# Minibinder variants against 5-carboxymethyl-2-hydroxymuconate Delta-isomerase

The target was bacterial 5-carboxymethyl-2-hydroxymuconate Delta-isomerase.

Target sequence: MRQHHNWQGQGLDLPVGKAVCVGRNYLDHIRELSNEVPEEALLFIKPASSLCDMHKPFAIPVNLGACHNELEVAVLIEKPLRRAKPEAVEAAVWGYGLALDLTLRDVQSGLKAKGHPWERAKAFDGSCPVSGFVPKADIDNPQQLAFNLHVNGDLRQQGNTAMMMRSIEELLAEISRSFTLQPGDIVLTGTPKGVGPLTPGDTLTASLAEQYSLTTKVKADD

Starting binder sequence: SRLMEMLQEFVEIFEEFEAKGLTERERRIFLKILNRFEDEARRDRGPEKEEELRIVAEMRKEITQ

Co-folded model of the target and the binder:
């Protein structure tokens, strides 16, 4: 994938950059915190080579244990953000889309048990299928965006950005204090409950704002 | 409405967690999310606006006590 696209598949003058991701950013996950919400966001990065076009069939590893869906609203950056305050964030946003934060769950569990970095579980090739993007002007309130995922016709995940513990503006500002967000970078804003395994041959339907949808298929990698 | 559905889900999660005891940080998270619902309810022009605002006011009392 060389450049981002709008939802209609037209190329944007924005090269594919990194994805900066956050763990446990939805209210659903408050019970997963050990009676303490951390003061700093749990951040990790997927390199540009992890991103692929979600509108096309995408491959998952088949011999590394379960690969889970994590549907997230993705934010496309069009201007540099570095040490930004929350009120400066919106001017740097091109728009909004969907991404799957694909996770090799068994690999991740092993890495967590050893205190090892998560890249093998989170940043493998194709671990971030990403949709086309909707221009920000076409989104009335990005902090009240509905989104969902169906797998083989069954509802798997249903979320709304209103339920985020860190808002989009807060999250991007916090990220920018450690990681410059550059034009073409994306931010994955967290996933609601309903993560679970994908299987080669699965048909996925993802929807944003009850208006933008895509259908795709999962393939075996090798 | 979509806002009413989200408010009902929010209430359900809060009640589940209140029964287990909330930390002060968790209460602040619930209040922040509730403020977003209040902003949207005040902008709502549909027939559920008054009920939305009533629920918001009730939840604010429960979260802050």
């Amino acid at each position: 994938m060389r450049q981002h696209h709008n939802w209609q598949g037209q190329g944007l003058d924005l090269p594919v950059g990194k994805a900066v991701c956050v763990g446990r950013n939805y209210l659903d996950h408050i019970r997963e915190l050990s009676n303490e919400v951390p003061e700093e966001a749990l951040l990790f990065i997927k390199p540009a080579s992890s991103l692929c076009d979600m509108h096309k069939p995408f491959a998952i590893p088949v011999n590394l244990g379960a690969c889970h869906n994590e549907l997230e609203v993705a934010v496309l950056i069009e201007k540099p953000l570095r040490r930004a305050k929350p009120e400066a964030v919106e001017a740097a946003v091109w728009g909004y889309g969907l991404a799957l934060d694909l996770t090799l769950r068994d690999v991740q569990s092993g890495l967590k048990a050893k205190g090892h970095p998560w890249e093998r579980a989170k940043a493998f090739d194709g671990s971030c299928p990403v949709s086309g993007f909707v221009p920000k002007a076409d989104i009335d309130n990005p902090q009240q965006l509905a989104f969902n995922l169906h797998v083989n016709g069954d509802l798997r995940q249903q979320g709304n950005t209103a339920m985020m513990m860190r808002s989009i503006e807060e999250l991007l500002a916090e990220i920018s204090r450690s990681f410059t967000l550059q034009p073409g970078d994306i931010v994955l804003t967290g996933t609601p409950k309903g993560v679970g395994p994908l299987t080669p041959g699965d048909t996925l339907t993802a929807s944003l704002a009850e208006q933008y949808s895509l259908t795709t298929k999962v393939k075996a990698d090798d | 409405s979509r806002l009413m559905e989200m408010l009902q889900e929010f209430v359900e999660i809060f009640e589940e967690f209140e029964a287990k005891g909330l930390t002060e940080r968790e209460r602040r998270i619930f209040l922040k999310i509730l403020n977003r619902f209040e902003d949207e309810a005040r902008r709502d022009r549909g027939p559920e606006k008054e009920e939305e605002l009533r629920i918001v006011a009730e939840m604010r009392k429960e979260i802050t006590q």

Every structure and binding outcome here came from prediction rather than measurement.

## 1. R2K/R36F

R2K/R36F was predicted to impair binding severely relative to the starting design. On binder helix 2, R36 had rested against target Q143 and hydrogen-bonded to the backbone of target A162 and M164. Phenylalanine lay against target N160 and A162 but could not donate those bonds. On helix 1, R2K gave up a salt bridge to target E210, so either mutation could have contributed.

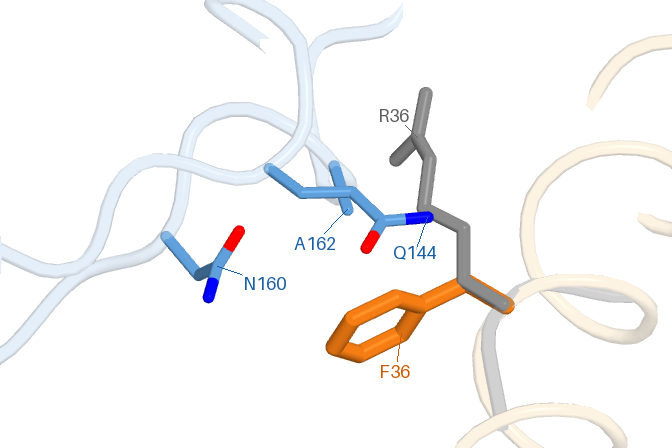
R36F near target Q144, N160 and A162, with the old binder overlaid on the new pose, the old side chain gray, the new one orange and target residues blue. Each close-up shows one of several predicted models, with close polar atoms joined by dashes; the text follows the consensus of the predictions, so the two can differ.

## 2. R36M

R36M alone was predicted to be strongly deleterious. Methionine stayed against target Q143, and its backbone hydrogen-bonded to target Q144, but the bonds to target A162 and M164 disappeared. Binder F17 also lost contact with target I30. A long, flexible side chain apparently could not replace arginine's hydrogen-bonding tip.

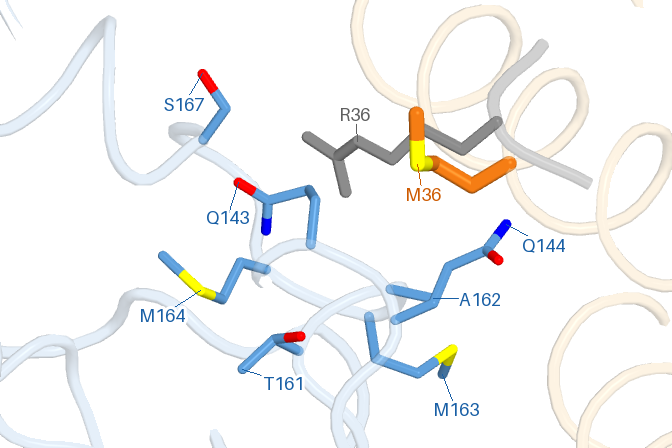
R36M among target Q143, Q144, A162 and M164.

## 3. F30I

F30I was predicted to be neutral, and the starting design remained the current lead. Binder F30, on helix 2, had covered target L27 and I30, whereas isoleucine only grazed L27. Binder F10 and I33 lost their packing against target L27 while binder F17 gained it, a rearrangement that may have partly compensated.

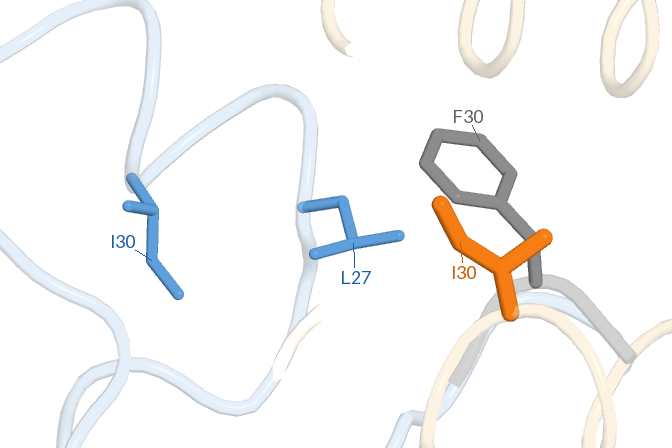
F30I beside target L27 and I30.

## 4. I33N

With I33N, the modelled interaction got weaker. Binder I33, on helix 2, had nestled against target L27 and M163. Asparagine only skimmed that patch, and neighbouring binder K32 lost its hydrogen bond to the backbone of target M165. A polar amide was probably a poor match for these nonpolar side chains.

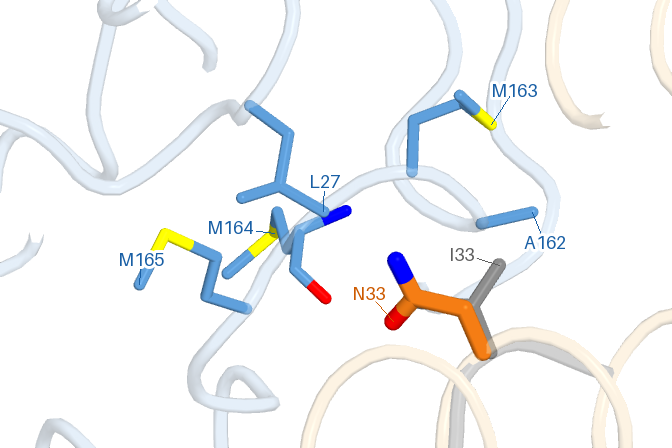
I33N facing target L27 and A162 through M165.

## 5. R36L

The R36L mutant was less likely to bind, by the model. Leucine contacted target Q143, Q144 and A162, and both its backbone and binder R43 hydrogen-bonded to target Q144. As with methionine, the new contacts did not seem to make up for losing arginine's bonds to the target backbone. The starting design was kept.

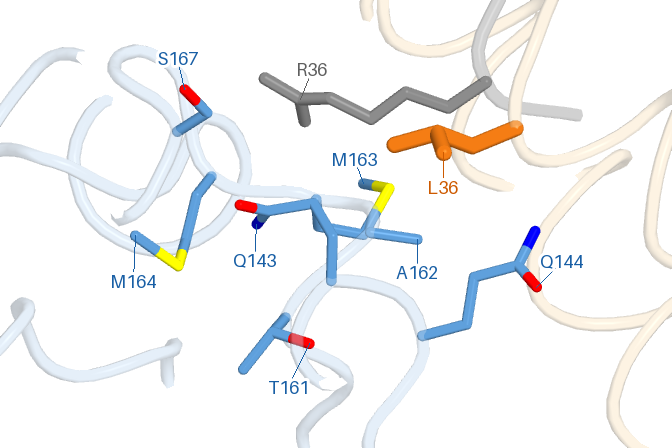
R36L with target Q143, Q144, A162 and M164.

## 6. E40T

E40T was predicted to improve binding, and this mutant became the current lead. On helix 2, binder E40 had hydrogen-bonded to target N141 and leaned against target Q144. Threonine hydrogen-bonded to Q144 instead, while binder E16 gained packing against target R31. A shorter, uncharged side chain may have suited this target loop, which includes the acidic D140.

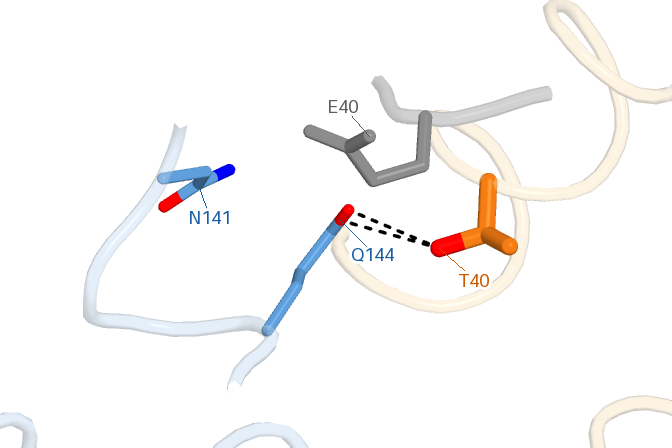
E40T beside target N141 and Q144.

## 7. F37L

Added to E40T, F37L was predicted to be beneficial and was carried forward. Both side chains at this helix 2 position sat against target M163, so the contacts did not explain the gain. Leucine may simply have fitted the space more easily than a rigid ring.

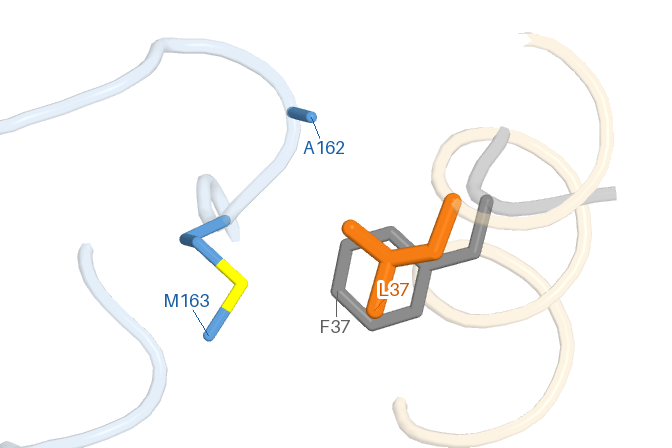
F37L next to target A162 and M163.

## 8. E16D

E16D left the modelled interaction about as strong as that of the current lead, F37L/E40T, and was not kept. From helix 1, aspartate preserved both the packing and the salt bridge that glutamate had made with target R31. The flexible arginine could presumably reach an acid of either length.

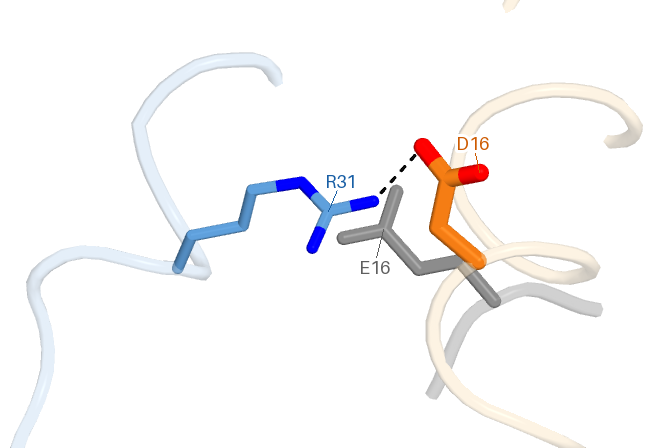
E16D opposite target R31.

## 9. R2T/F17E

R2T/F17E, both on helix 1, was predicted to be neutral and was set aside. In the current lead, binder R2 only brushed target Q158, and threonine was similarly peripheral near target E210. Binder F17 had contacted target I30 and R31, and glutamate kept only I30, forming no salt bridge with R31. Binder I29 gained contact with target V37.

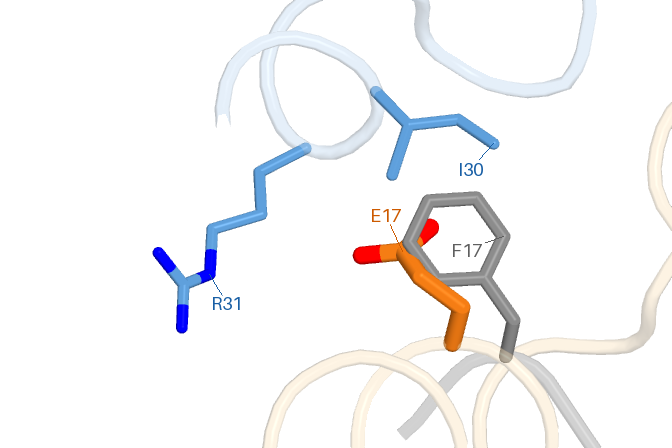
F17E near target I30 and R31.

## 10. F10L

The F10L mutant was about as likely to bind as the current lead, by the model, and did not replace it. Both residues at this helix 1 position made only glancing contact with target L27, which may explain why the ring was dispensable. Binder F30 lost its packing against L27 at no evident cost.

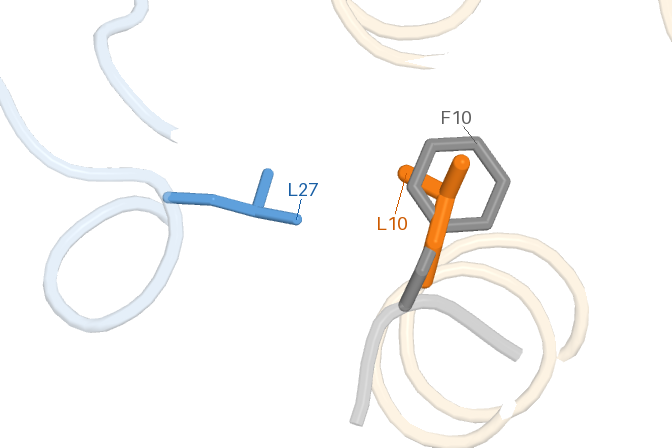
F10L beside target L27.

## 11. F30L/R36H

F30L/R36H was predicted to impair binding. Leucine at binder position 30 kept target L27 but lost target I30. Histidine retained the packing against target Q143 and A162, but not arginine's hydrogen bonds to the backbone of target A162 and M164. The earlier single mutants made R36H the likelier cause, although neither mutation was tested alone.

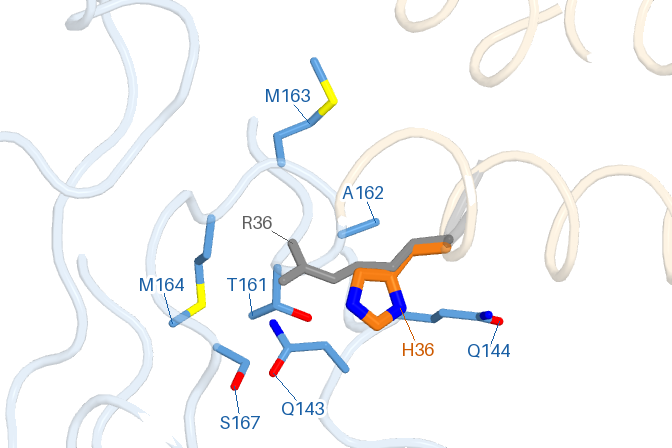
R36H among target Q143, Q144, A162 and M164.

## 12. R25E

The charge reversal R25E was predicted to be neutral and was not adopted. Near the start of helix 2, binder R25 had formed a salt bridge with target E39 and a hydrogen bond to the backbone of target S34. Glutamate lost both and settled against target V37, suggesting that those polar links added little net benefit.

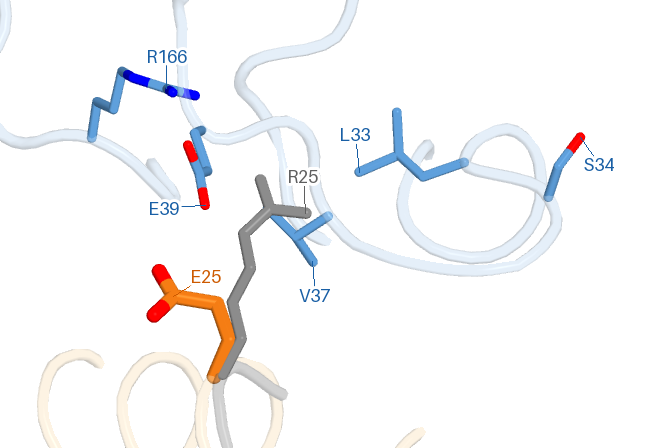
R25E near target S34, V37, E39 and R166.

## 13. E5D/E9Q

The modelled interaction got weaker with E5D/E9Q. On helix 1, binder E5 had grazed target Q158, and binder E9 had sat close to the like-charged target D28. Neither replacement held a steady target contact. Removing a repulsion might have been expected to help, but binder M6 also lost target M163, and binder F30 lost target I30. That lost packing may have mattered more, though it could not be assigned to either mutation.

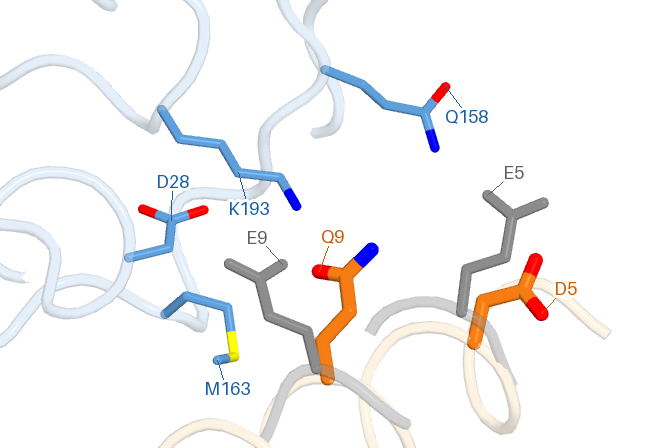
E5D/E9Q with target D28, Q158, M163 and K193.

## 14. R2F/R43K

R2F/R43K made little difference to predicted binding, so F37L/E40T remained the current lead. Phenylalanine lay against target Q158 and G159, where arginine had hardly reached Q158. On helix 2, R43K traded a marginal contact with target D140 for one with target Q144. Both positions appeared peripheral.

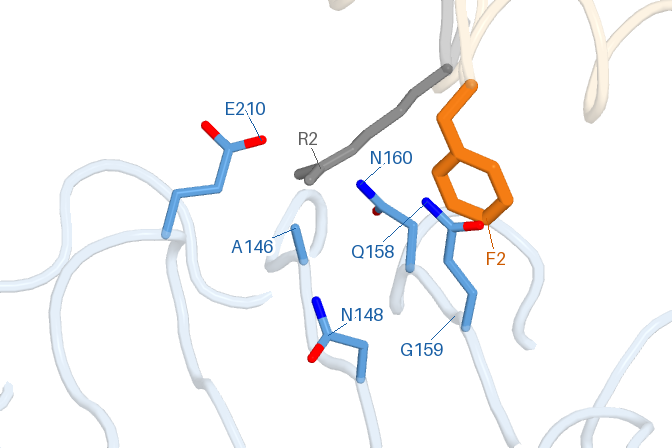
R2F near target Q158, G159, N160 and E210.

## 15. T40M/E62R

With T40M/E62R the modelled interaction got stronger, and both mutations joined the current lead. Methionine replaced threonine's hydrogen bond to target Q144 with packing, and the backbone of binder R36 also lost its bond to Q144. Binder position 62, on helix 3, had no stable target contact before or after. Methionine's larger nonpolar surface was a plausible cause, but an indirect effect of E62R on charge or fold could not be excluded.

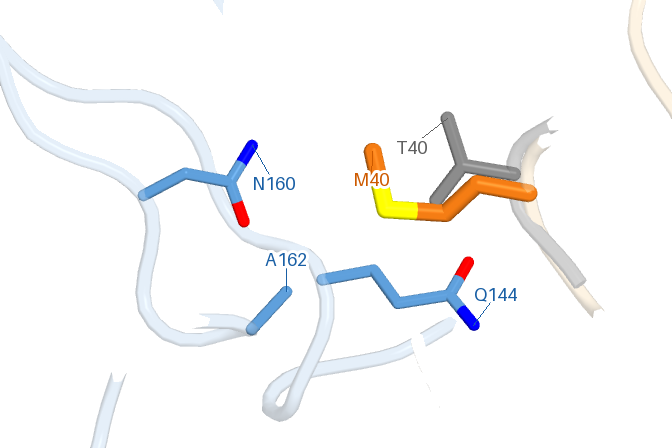
T40M beside target Q144, N160 and A162.

## 16. F17V

F17V was predicted to be neutral and was not retained. Binder F17 had spanned target I30 and R31, while the smaller valine scarcely reached I30. Binder R28 also lost its salt bridge to target E39. New contacts from binder I13 to target D28 and binder E26 to target I30 may have offset these losses.

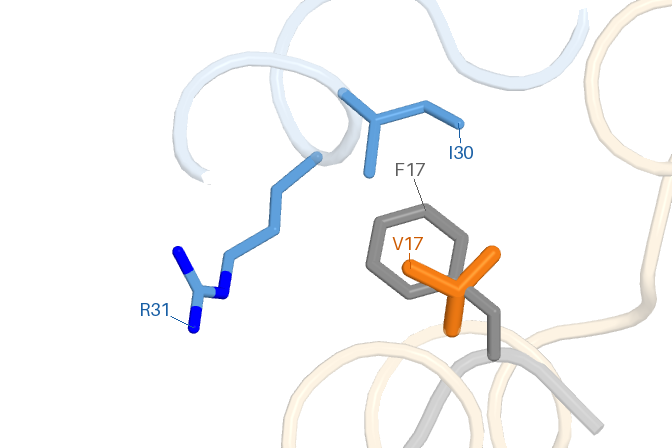
F17V facing target I30 and R31.

## 17. I33R/M40V

The I33R/M40V mutant was far less likely to bind, by the model. In the current lead, binder I33 contacted target L27, M163 and M164, and binder M40 contacted target Q144. The mutant could not be placed reliably on the target, leaving its contacts unknown. A large, charged residue probably disrupted the nonpolar patch, in line with I33N, but M40V may have contributed.

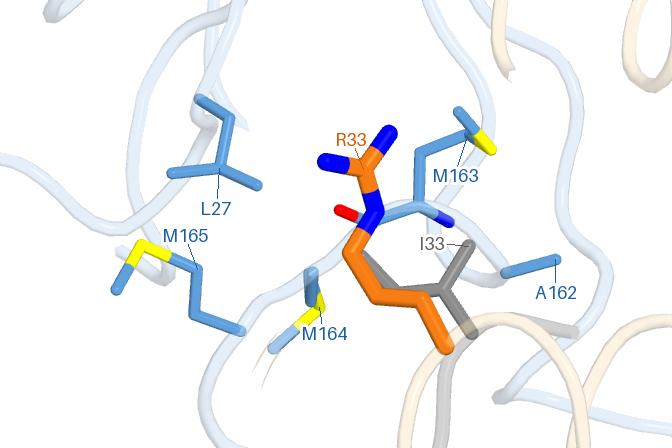
I33R with target L27 and A162 through M165.

## 18. R2F

R2F alone was predicted to be neutral, and the current lead stood. Arginine already rested against target Q158, and phenylalanine extended that contact to target G159, while binder R28 lost its salt bridge to target E39. As in R2F/R43K, the added aromatic contact brought no net gain.

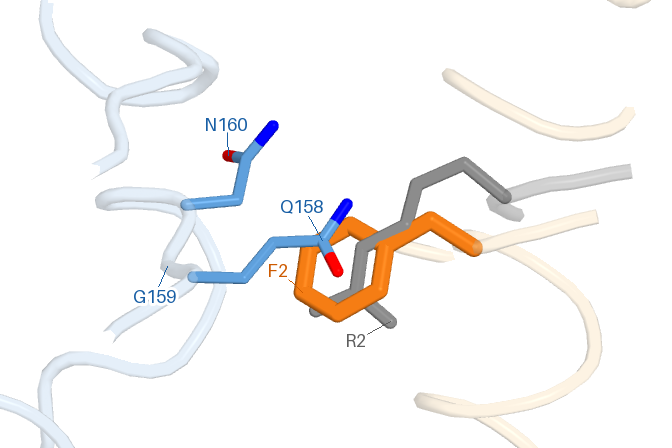
R2F beside target Q158, G159 and N160.

## The best design and what the predictions favored

The best design was mutant 15, carrying F37L/E40M/E62R relative to the start. It was predicted to bind far better than the starting design, and its interface was modelled with confidence.

Final binder sequence: SRLMEMLQEFVEIFEEFEAKGLTERERRIFLKILNRLEDMARRDRGPEKEEELRIVAEMRKRITQ

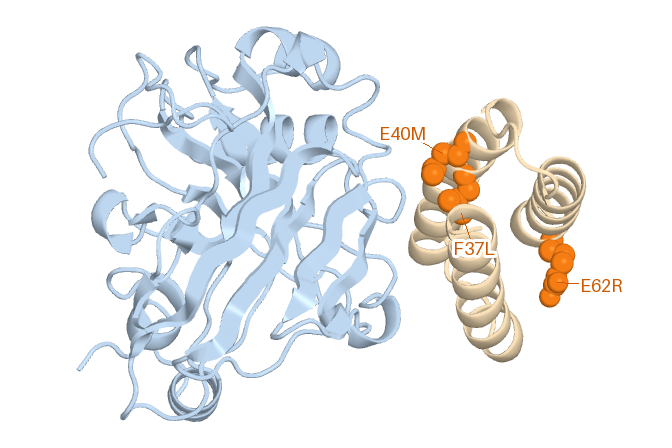
The whole final complex, with the target pale blue, the binder pale orange and the side chains that differ from the start as orange spheres.

Above all, the predictions favored holding helix 2 against the target loop from A162 to M165. At binder position 36 they preferred arginine, hydrogen-bonded to the backbone of target A162 and M164. At position 33 they preferred the nonpolar isoleucine, against target L27 and M163. Binder K32 added a bond to the backbone of target M165 and a salt bridge to target E170, but was never varied.

The predicted gains involved the same helix. Leucine was favored over phenylalanine at binder position 37, against target M163. At position 40, uncharged residues engaging target Q144 were favored: threonine over glutamate, and methionine over threonine when accompanied by E62R.

Binder positions 2, 10, 16, 17, 25 and 43 tolerated changes without predicted benefit, as did position 30 with isoleucine. The changes to avoid, by the model, were replacing binder R36, putting a polar or charged residue at binder position 33, and combining E5D with E9Q.